The target was an ArnR1-like winged helix-turn-helix domain-containing protein from Archaea.

Target sequence: MKESEYRSKMRIIFDILDTIDEEGEAKITTILYRANLSYDRLKRYLNELMGAGLVKEETDRKGRKLFYLTGNGRKMLNELRKVISLADAFGLRV

Starting minibinder sequence: MEESEGGRRRRKRRAQAQLRILHRALRTIFRMIRENPALAFLLESARDVSRQANEAQAEVDAL

Co-folded model of the target and the binder:
């Protein structure tokens, strides 16, 4: 059975945080592509993550918005990675 | 459908392992929310994980 198109909210949040962490500072277009989300959905997730103090937004020298993880954001990413990695090893979708 | 005794024991062990992981995931989610209440949006994830844990528990109970 191939149900890869439906992700839990926890997995979506992991994918967003992981993308930002890998980039260091991430453009919204990079997050959109790598996390496979619509623009409206990604905006809502980013607003929640910023409101929770996990992600911050900055403007580069050319006026482009860039997103990066706070220390709390990296802590949450690490916790989610542990849970998701263990669940994946046992075939669970959390 | 046929299932051998060995097949039944394998399914039970798998369900028990899954249950342990799902409980760990729940504890982690609730700990994160307790430490940062702004993460309350994760309650939906906790509900989904709890449903899966109930299903795994039911399978253990049936086997």
């Amino acid at each position: 059975m191939k149900e890869s198109e439906y992700r839990s909210k926890m997995r979506i949040i992991f994918d967003i945080l992981d993308t930002i962490d890998e980039e260091g500072e991430a453009k919204i277009t990079t997050i959109l592509y790598r996390a496979n989300l619509s623009y409206d959905r990604l905006k809502r997730y980013l607003n929640e993550l910023m409101g929770a103090g996990l992600v911050k937004e900055e403007t580069d020298r050319k006026g482009r918005k860039l997103f990066y993880l706070t220390g709390n954001g990296r802590k949450m990413l690490n916790e989610l990675r542990k849970v998701i990695s263990l669940a994946d090893a046992f075939g669970l979708r959390v | 459908m046929e299932e051998s005794e060995g097949g039944r024991r394998r399914r039970k062990r798998r369900a028990q392992a899954q249950l342990r992981i799902l409980h760990r995931a729940l504890r982690t989610i609730f700990r994160m929310i307790r430490e940062n209440p702004a993460l309350a949006f994760l309650l939906e994830s906790a509900r989904d994980v709890s449903r899966q844990a109930n299903e795994a528990q039911a399978e253990v109970d049936a086997l």

All structures and effects described here were computed by comparing predicted complexes, and none was measured.

The first step introduced L22R into helix 1 of the binder, where the leucine had rested against target L92. The mutant was predicted to outperform the starting design and became the template, the best design so far and the basis for further mutation. R22 kept the L92 contact and added a hydrogen bond to the backbone of target G91. Arginine probably suited this loop because its aliphatic stem can lie along a leucine while its tip donates a hydrogen bond.

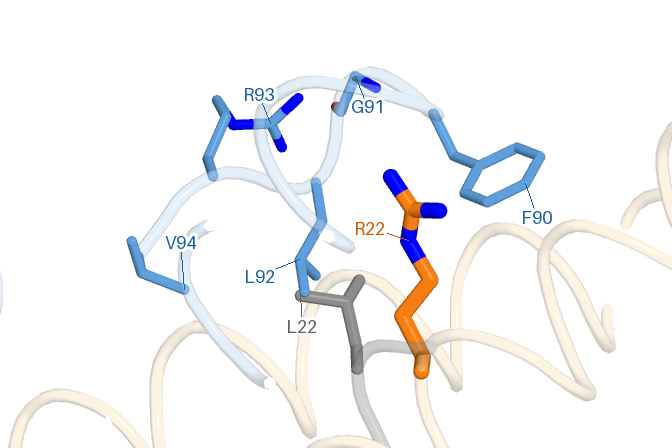
L22R beside target residues F90 to V94, with the old side chain in gray, the new one in orange and target residues in blue. Throughout, dashed lines are the polar contacts of just the one model drawn; only those that persist from model to model count as bonds in the text.

The next step, A38G, removed a methyl group that had contacted target A52 from the loop between the binder's helices. The binder bearing A38G was predicted to stick to the target better than the template and replaced it. G38 only grazed A52, but binder I29 gained a contact with target V83. The flexibility of glycine may have let the helices settle more favorably.

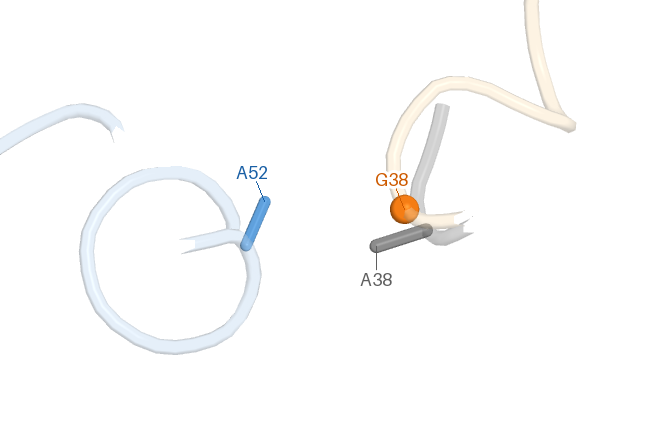
A38G beside target A52.

R22M replaced the binder arginine that lay against target L92 and hydrogen-bonded to G91. The result was a far poorer predicted binder than the template. Methionine retained the L92 contact but could not form the hydrogen bond, and binder I29 lost target V83. As with the original leucine, hydrophobic contact alone appeared to be worth less here than contact combined with a polar tip.

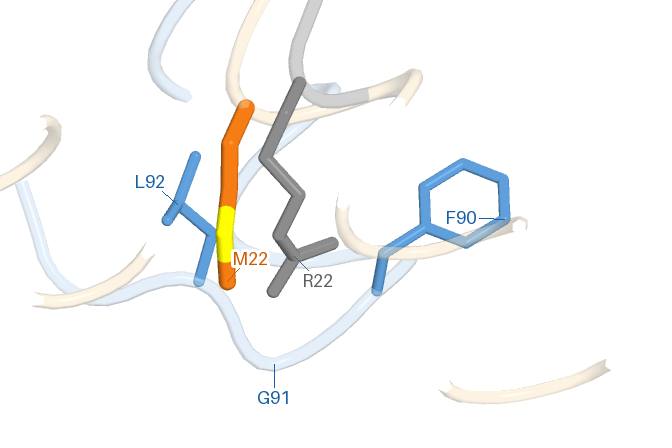
R22M beside target F90, G91 and L92.

M32K was assessed in binder helix 1, where the methionine had nestled among target M76, E79 and L80. The mutant was predicted to underperform the template by a wide margin. K32 made only glancing contact with M76, and the binder shifted, losing its contacts from I21 to target F90 and from R22 to target G91 and L92. A charge was probably costly in this largely nonpolar site, even with acidic E79 nearby.

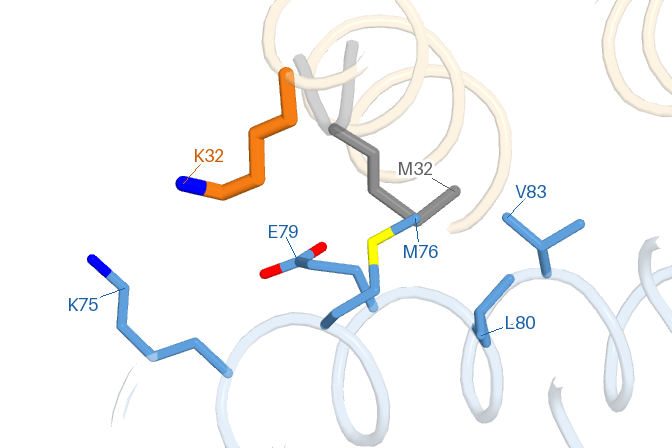
M32K beside target K75, M76, E79, L80 and V83.

A25V enlarged an alanine in binder helix 1 that had lightly brushed target V83, L86 and L92. The binder bearing it was predicted to stick far worse than the template. V25 made fuller contact with V83 and L92, but the R22 hydrogen bond was lost, as were the contacts of binder I29 with target V83 and binder V49 with target L92. The branched side chain may have acted as a wedge where the helix needed a close approach.

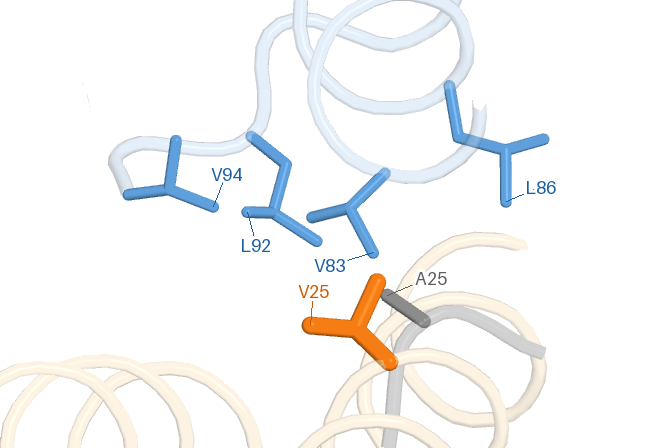
A25V beside target V83, L86, L92 and V94.

E35I altered the end of binder helix 1, where the glutamate had formed a salt bridge with target K75. This gave what was likely a poorer binder than the template in the prediction. I35 lay against K75 and M76, while binder I29 lost target V83. The added nonpolar contact apparently did not repay the loss of the charge pair.

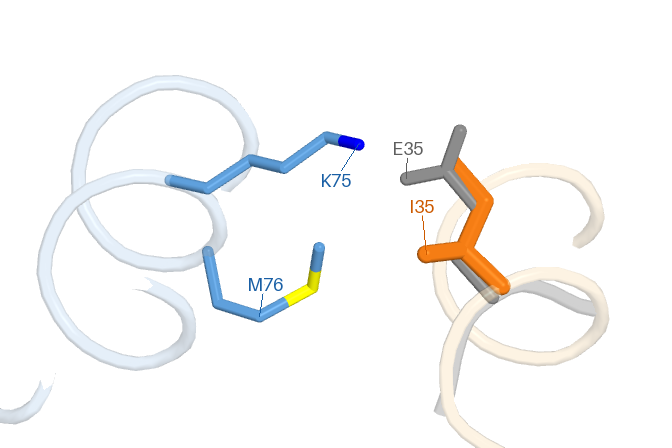
E35I beside target K75 and M76.

The next step assessed T28W, at a helix 1 threonine that had touched target E79 and V83. Predicted binding fell far below that of the template. W28 reached target M10, E79 and L80 and hydrogen-bonded to the M76 backbone, but the binder moved, breaking the R22 hydrogen bond and the salt bridge from binder R31 to target E79. The indole seemed too large to fit without displacing established interactions.

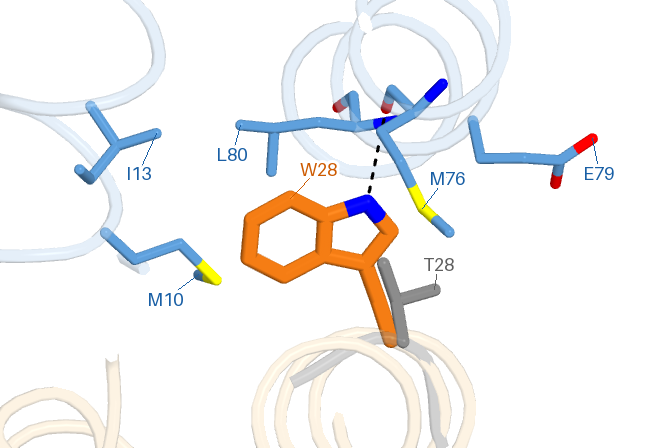
T28W beside target M10, I13, M76, E79 and L80, with the old binder superimposed on the new pose.

R24Y replaced a helix 1 arginine that had leaned on target L86. The binder bearing R24Y was expected to hold the target much more weakly than the template. Y24 contacted both V83 and L86, but the pose changed. The R22 hydrogen bond disappeared, binder I29 left target V83, and binder M32 left target L80. A rigid ring pressing into the interface probably pushed the helix out of place.

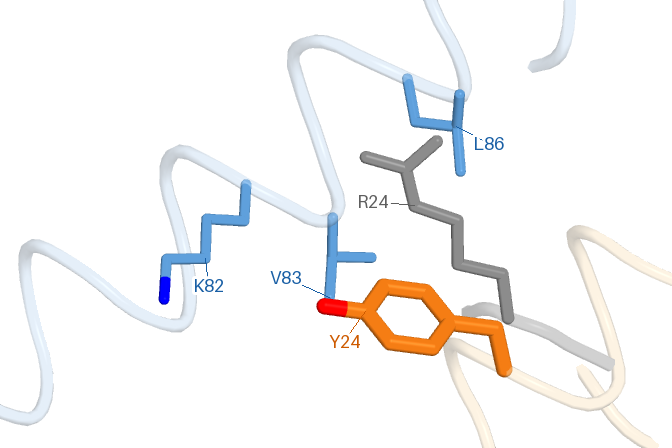
R24Y beside target K82, V83 and L86.

I21Q placed a polar side chain in binder helix 1, where the isoleucine had met target F90. The mutant was predicted to be on par with the template, which was retained. Q21 only skimmed target K82 in a shifted pose that lacked the R22 hydrogen bond, while binder A15, Q18 and L19 took over contact with F90. The tie may thus have reflected an alternative way of covering F90 more than tolerance of glutamine in the original arrangement.

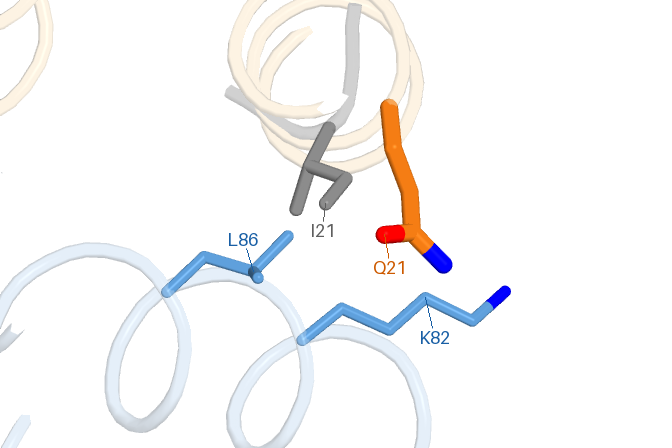
I21Q beside target K82 and L86, with the old binder superimposed on the new pose.

M32E was assessed at the binder methionine lodged against target M76, E79 and L80. The mutant was predicted to perform far worse than the template. It could not be placed reliably on the target, so no new contacts could be assigned. A carboxylate here would probably be partly buried and repelled by E79. Together with M32K, this suggested that the site disfavored charge of either sign.

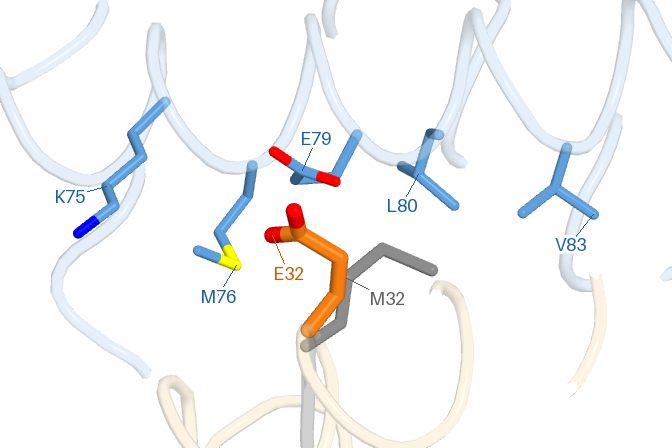
M32E beside target K75, M76, E79, L80 and V83, with the variant superimposed on the earlier design's pose.

L42W enlarged a leucine in binder helix 2 that had sat against target M10. The binder bearing it was predicted to stick far worse than the template. Its position on the target was again too uncertain to interpret. Tryptophan may simply have exceeded the space available beside M10.

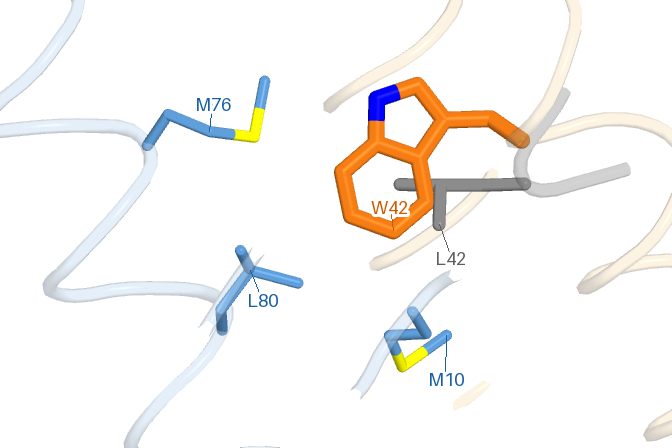
L42W beside target M10, M76 and L80.

I21L exchanged the binder isoleucine touching target F90 for its isomer. This yielded a much poorer predicted binder than the template. L21 still touched F90, and no other contact changed, so the contacts did not explain the drop. Since glutamine had been tolerated through a change of pose, hydrophobicity alone was evidently a poor guide at this position.

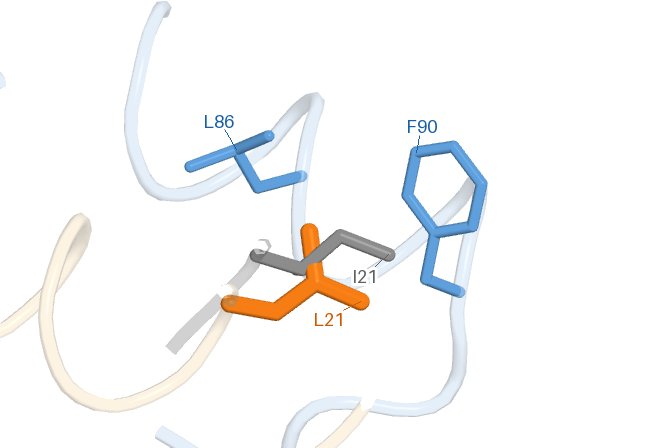
I21L beside target L86 and F90.

A40S was assessed at the start of binder helix 2, where the alanine had no persistent target contact. The mutant was predicted to outperform the template and was carried forward. S40 also stayed clear of the target, but its neighbors rearranged. Binder N36 traded a hydrogen bond to the target A52 backbone for contact with M76, binder L39 moved from target L54 and M76 to A52, and binder F41 gained target M10. The benefit was probably indirect, perhaps through the shape of the adjoining loop.

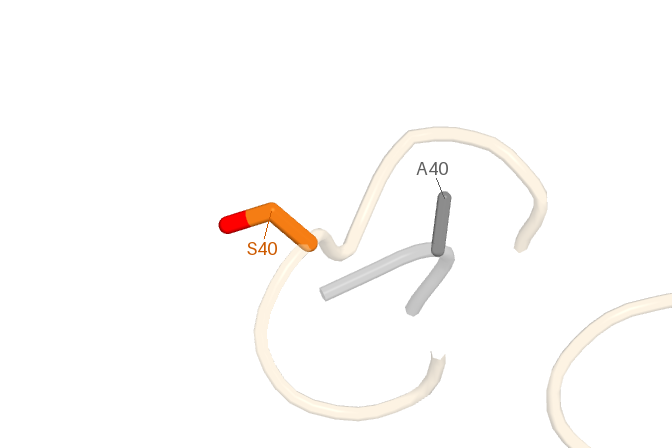
A40S, with no target residue close enough to be drawn.

A56Q changed an alanine late in binder helix 2 that made no lasting contact with the target. The binder bearing it was predicted to stick about as well as the template, and the mutation was not kept. Q56 likewise made no stable contact, consistent with a position outside the interface.

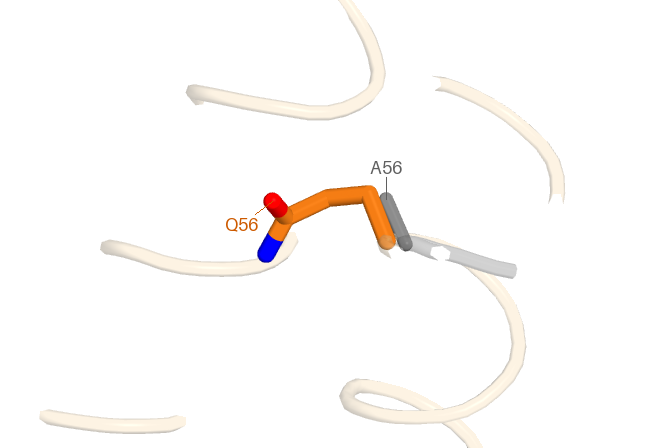
A56Q, with no target residue close enough to be drawn.

V49A shortened the helix 2 valine that had abutted target L92. The product was a far poorer predicted binder than the template. A49 no longer reached the target consistently, and the other contacts were unchanged. This pointed to nonpolar contact with L92 as an important contribution from helix 2.

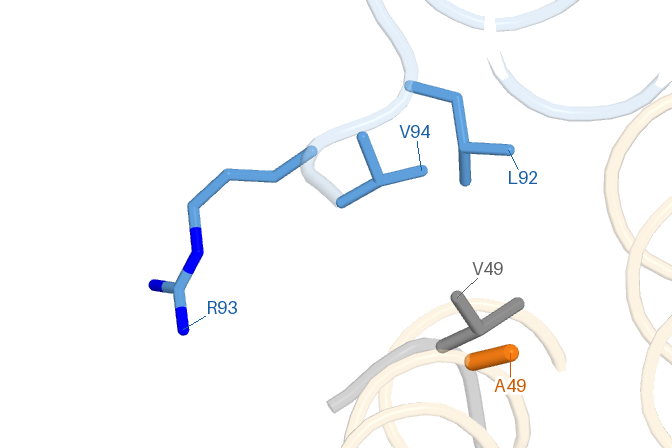
V49A beside target L92, R93 and V94.

A46V was assessed in binder helix 2, at an alanine without a regular partner on the target. The mutant was predicted to underperform the template. V46 gained no partner either, leaving the decline unexplained by the contacts. Valine's lower helix propensity, or crowding within the binder, may have contributed.

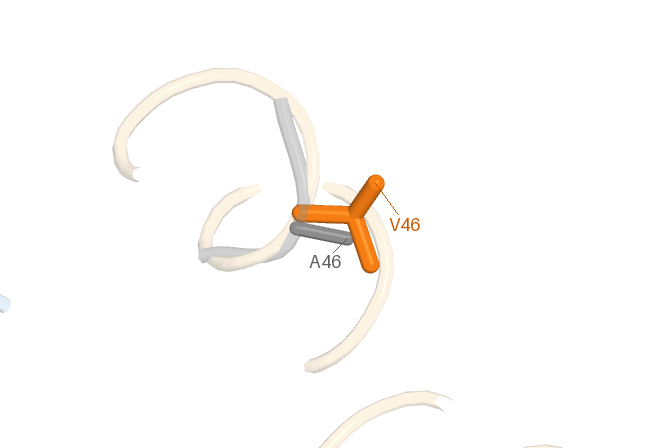
A46V, with no target residue close enough to be drawn.

R24K swapped one basic residue for another at the binder position resting on target L86. The binder bearing R24K was expected to hold the target about as well as the template, which remained in place. K24 preserved the L86 contact, suggesting that the guanidinium group made no special contribution.

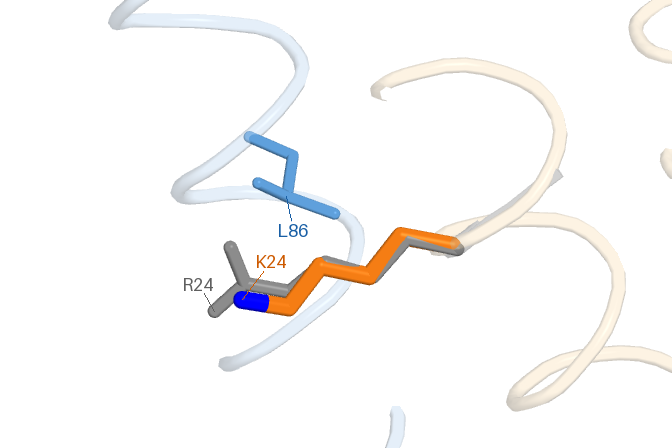
R24K beside target L86.

V49M lengthened the binder side chain adjoining target L92. The result was a poorer predicted binder than the template. M49 kept that contact, binder I21 also reached L92, and binder E55 formed a salt bridge with target R93. However, the R22 hydrogen bond was lost, along with the contacts of binder I29 with target V83 and binder F41 with target L80. Valine seemed to match the space, with alanine too short and methionine long enough to disturb the fit.

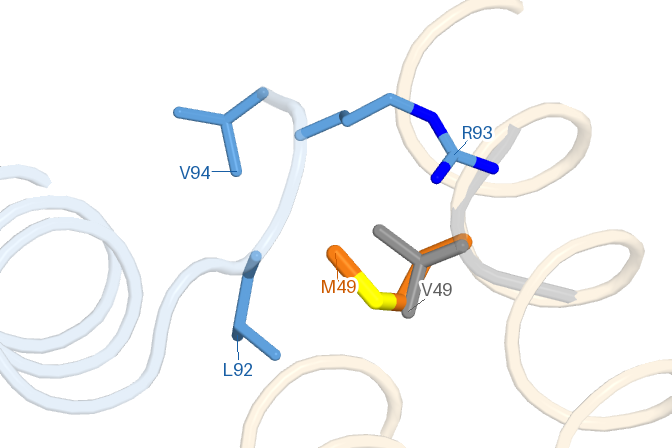
V49M beside target L92, R93 and V94.

R24A was assessed at the binder arginine that lay along target L86. The mutant was predicted to perform like the template and was not adopted. A24 made only marginal contact with L86, implying that this interaction contributed little. The penalty for tyrosine had therefore probably come from the added ring and not from the loss of arginine.

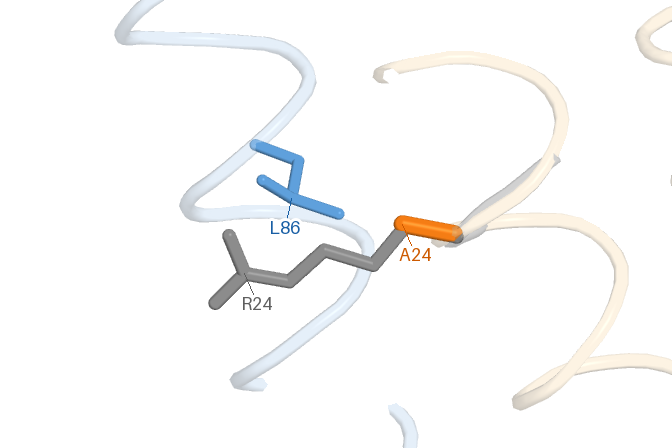
R24A beside target L86.

The best design overall was L22R+A38G+A40S. It was predicted to bind far better than the starting design, and its interface was modelled with confidence.

Final sequence: MEESEGGRRRRKRRAQAQLRIRHRALRTIFRMIRENPGLSFLLESARDVSRQANEAQAEVDAL

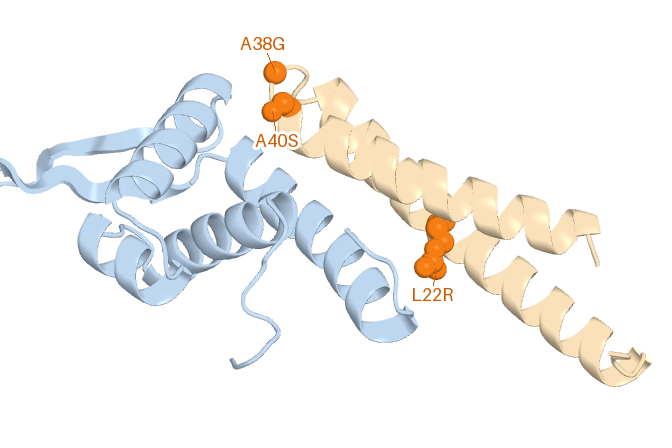
The final complex, with the target in pale blue, the binder in pale orange and side chains that differ from the start as orange spheres.

The predictions favored a closely fitted nonpolar interface supported by polar contacts. Against the target's helices, they favored uncharged methionine at binder position 32 for M76, E79 and L80, and moderately sized T28 and L42. Binder I29 covered target M10 and V83, and binder F41 covered target K9, M10, I13 and L80. Binder E35, R31 and E44 paired with target K75, E79 and K9, respectively, although only the first pair was tested by mutation.

Near the target's C-terminus, the predictions favored arginine at binder position 22, reaching both L92 and the G91 backbone, valine at 49 against L92, and isoleucine over leucine at 21 against F90. Binder Q52 added a hydrogen bond to the target R93 backbone. In and beside the binder's loop, G38 and S40 were preferred to alanine despite little or no direct contact. Position 24 accepted lysine or alanine, and position 56 accepted glutamine.

The predictions argued against charge at binder position 32, loss of the acid at 35, aromatic bulk at 24, 28 or 42, valine at 25 or 46, and a shorter or longer side chain at 49. Larger side chains that gained local contacts repeatedly cost established ones elsewhere.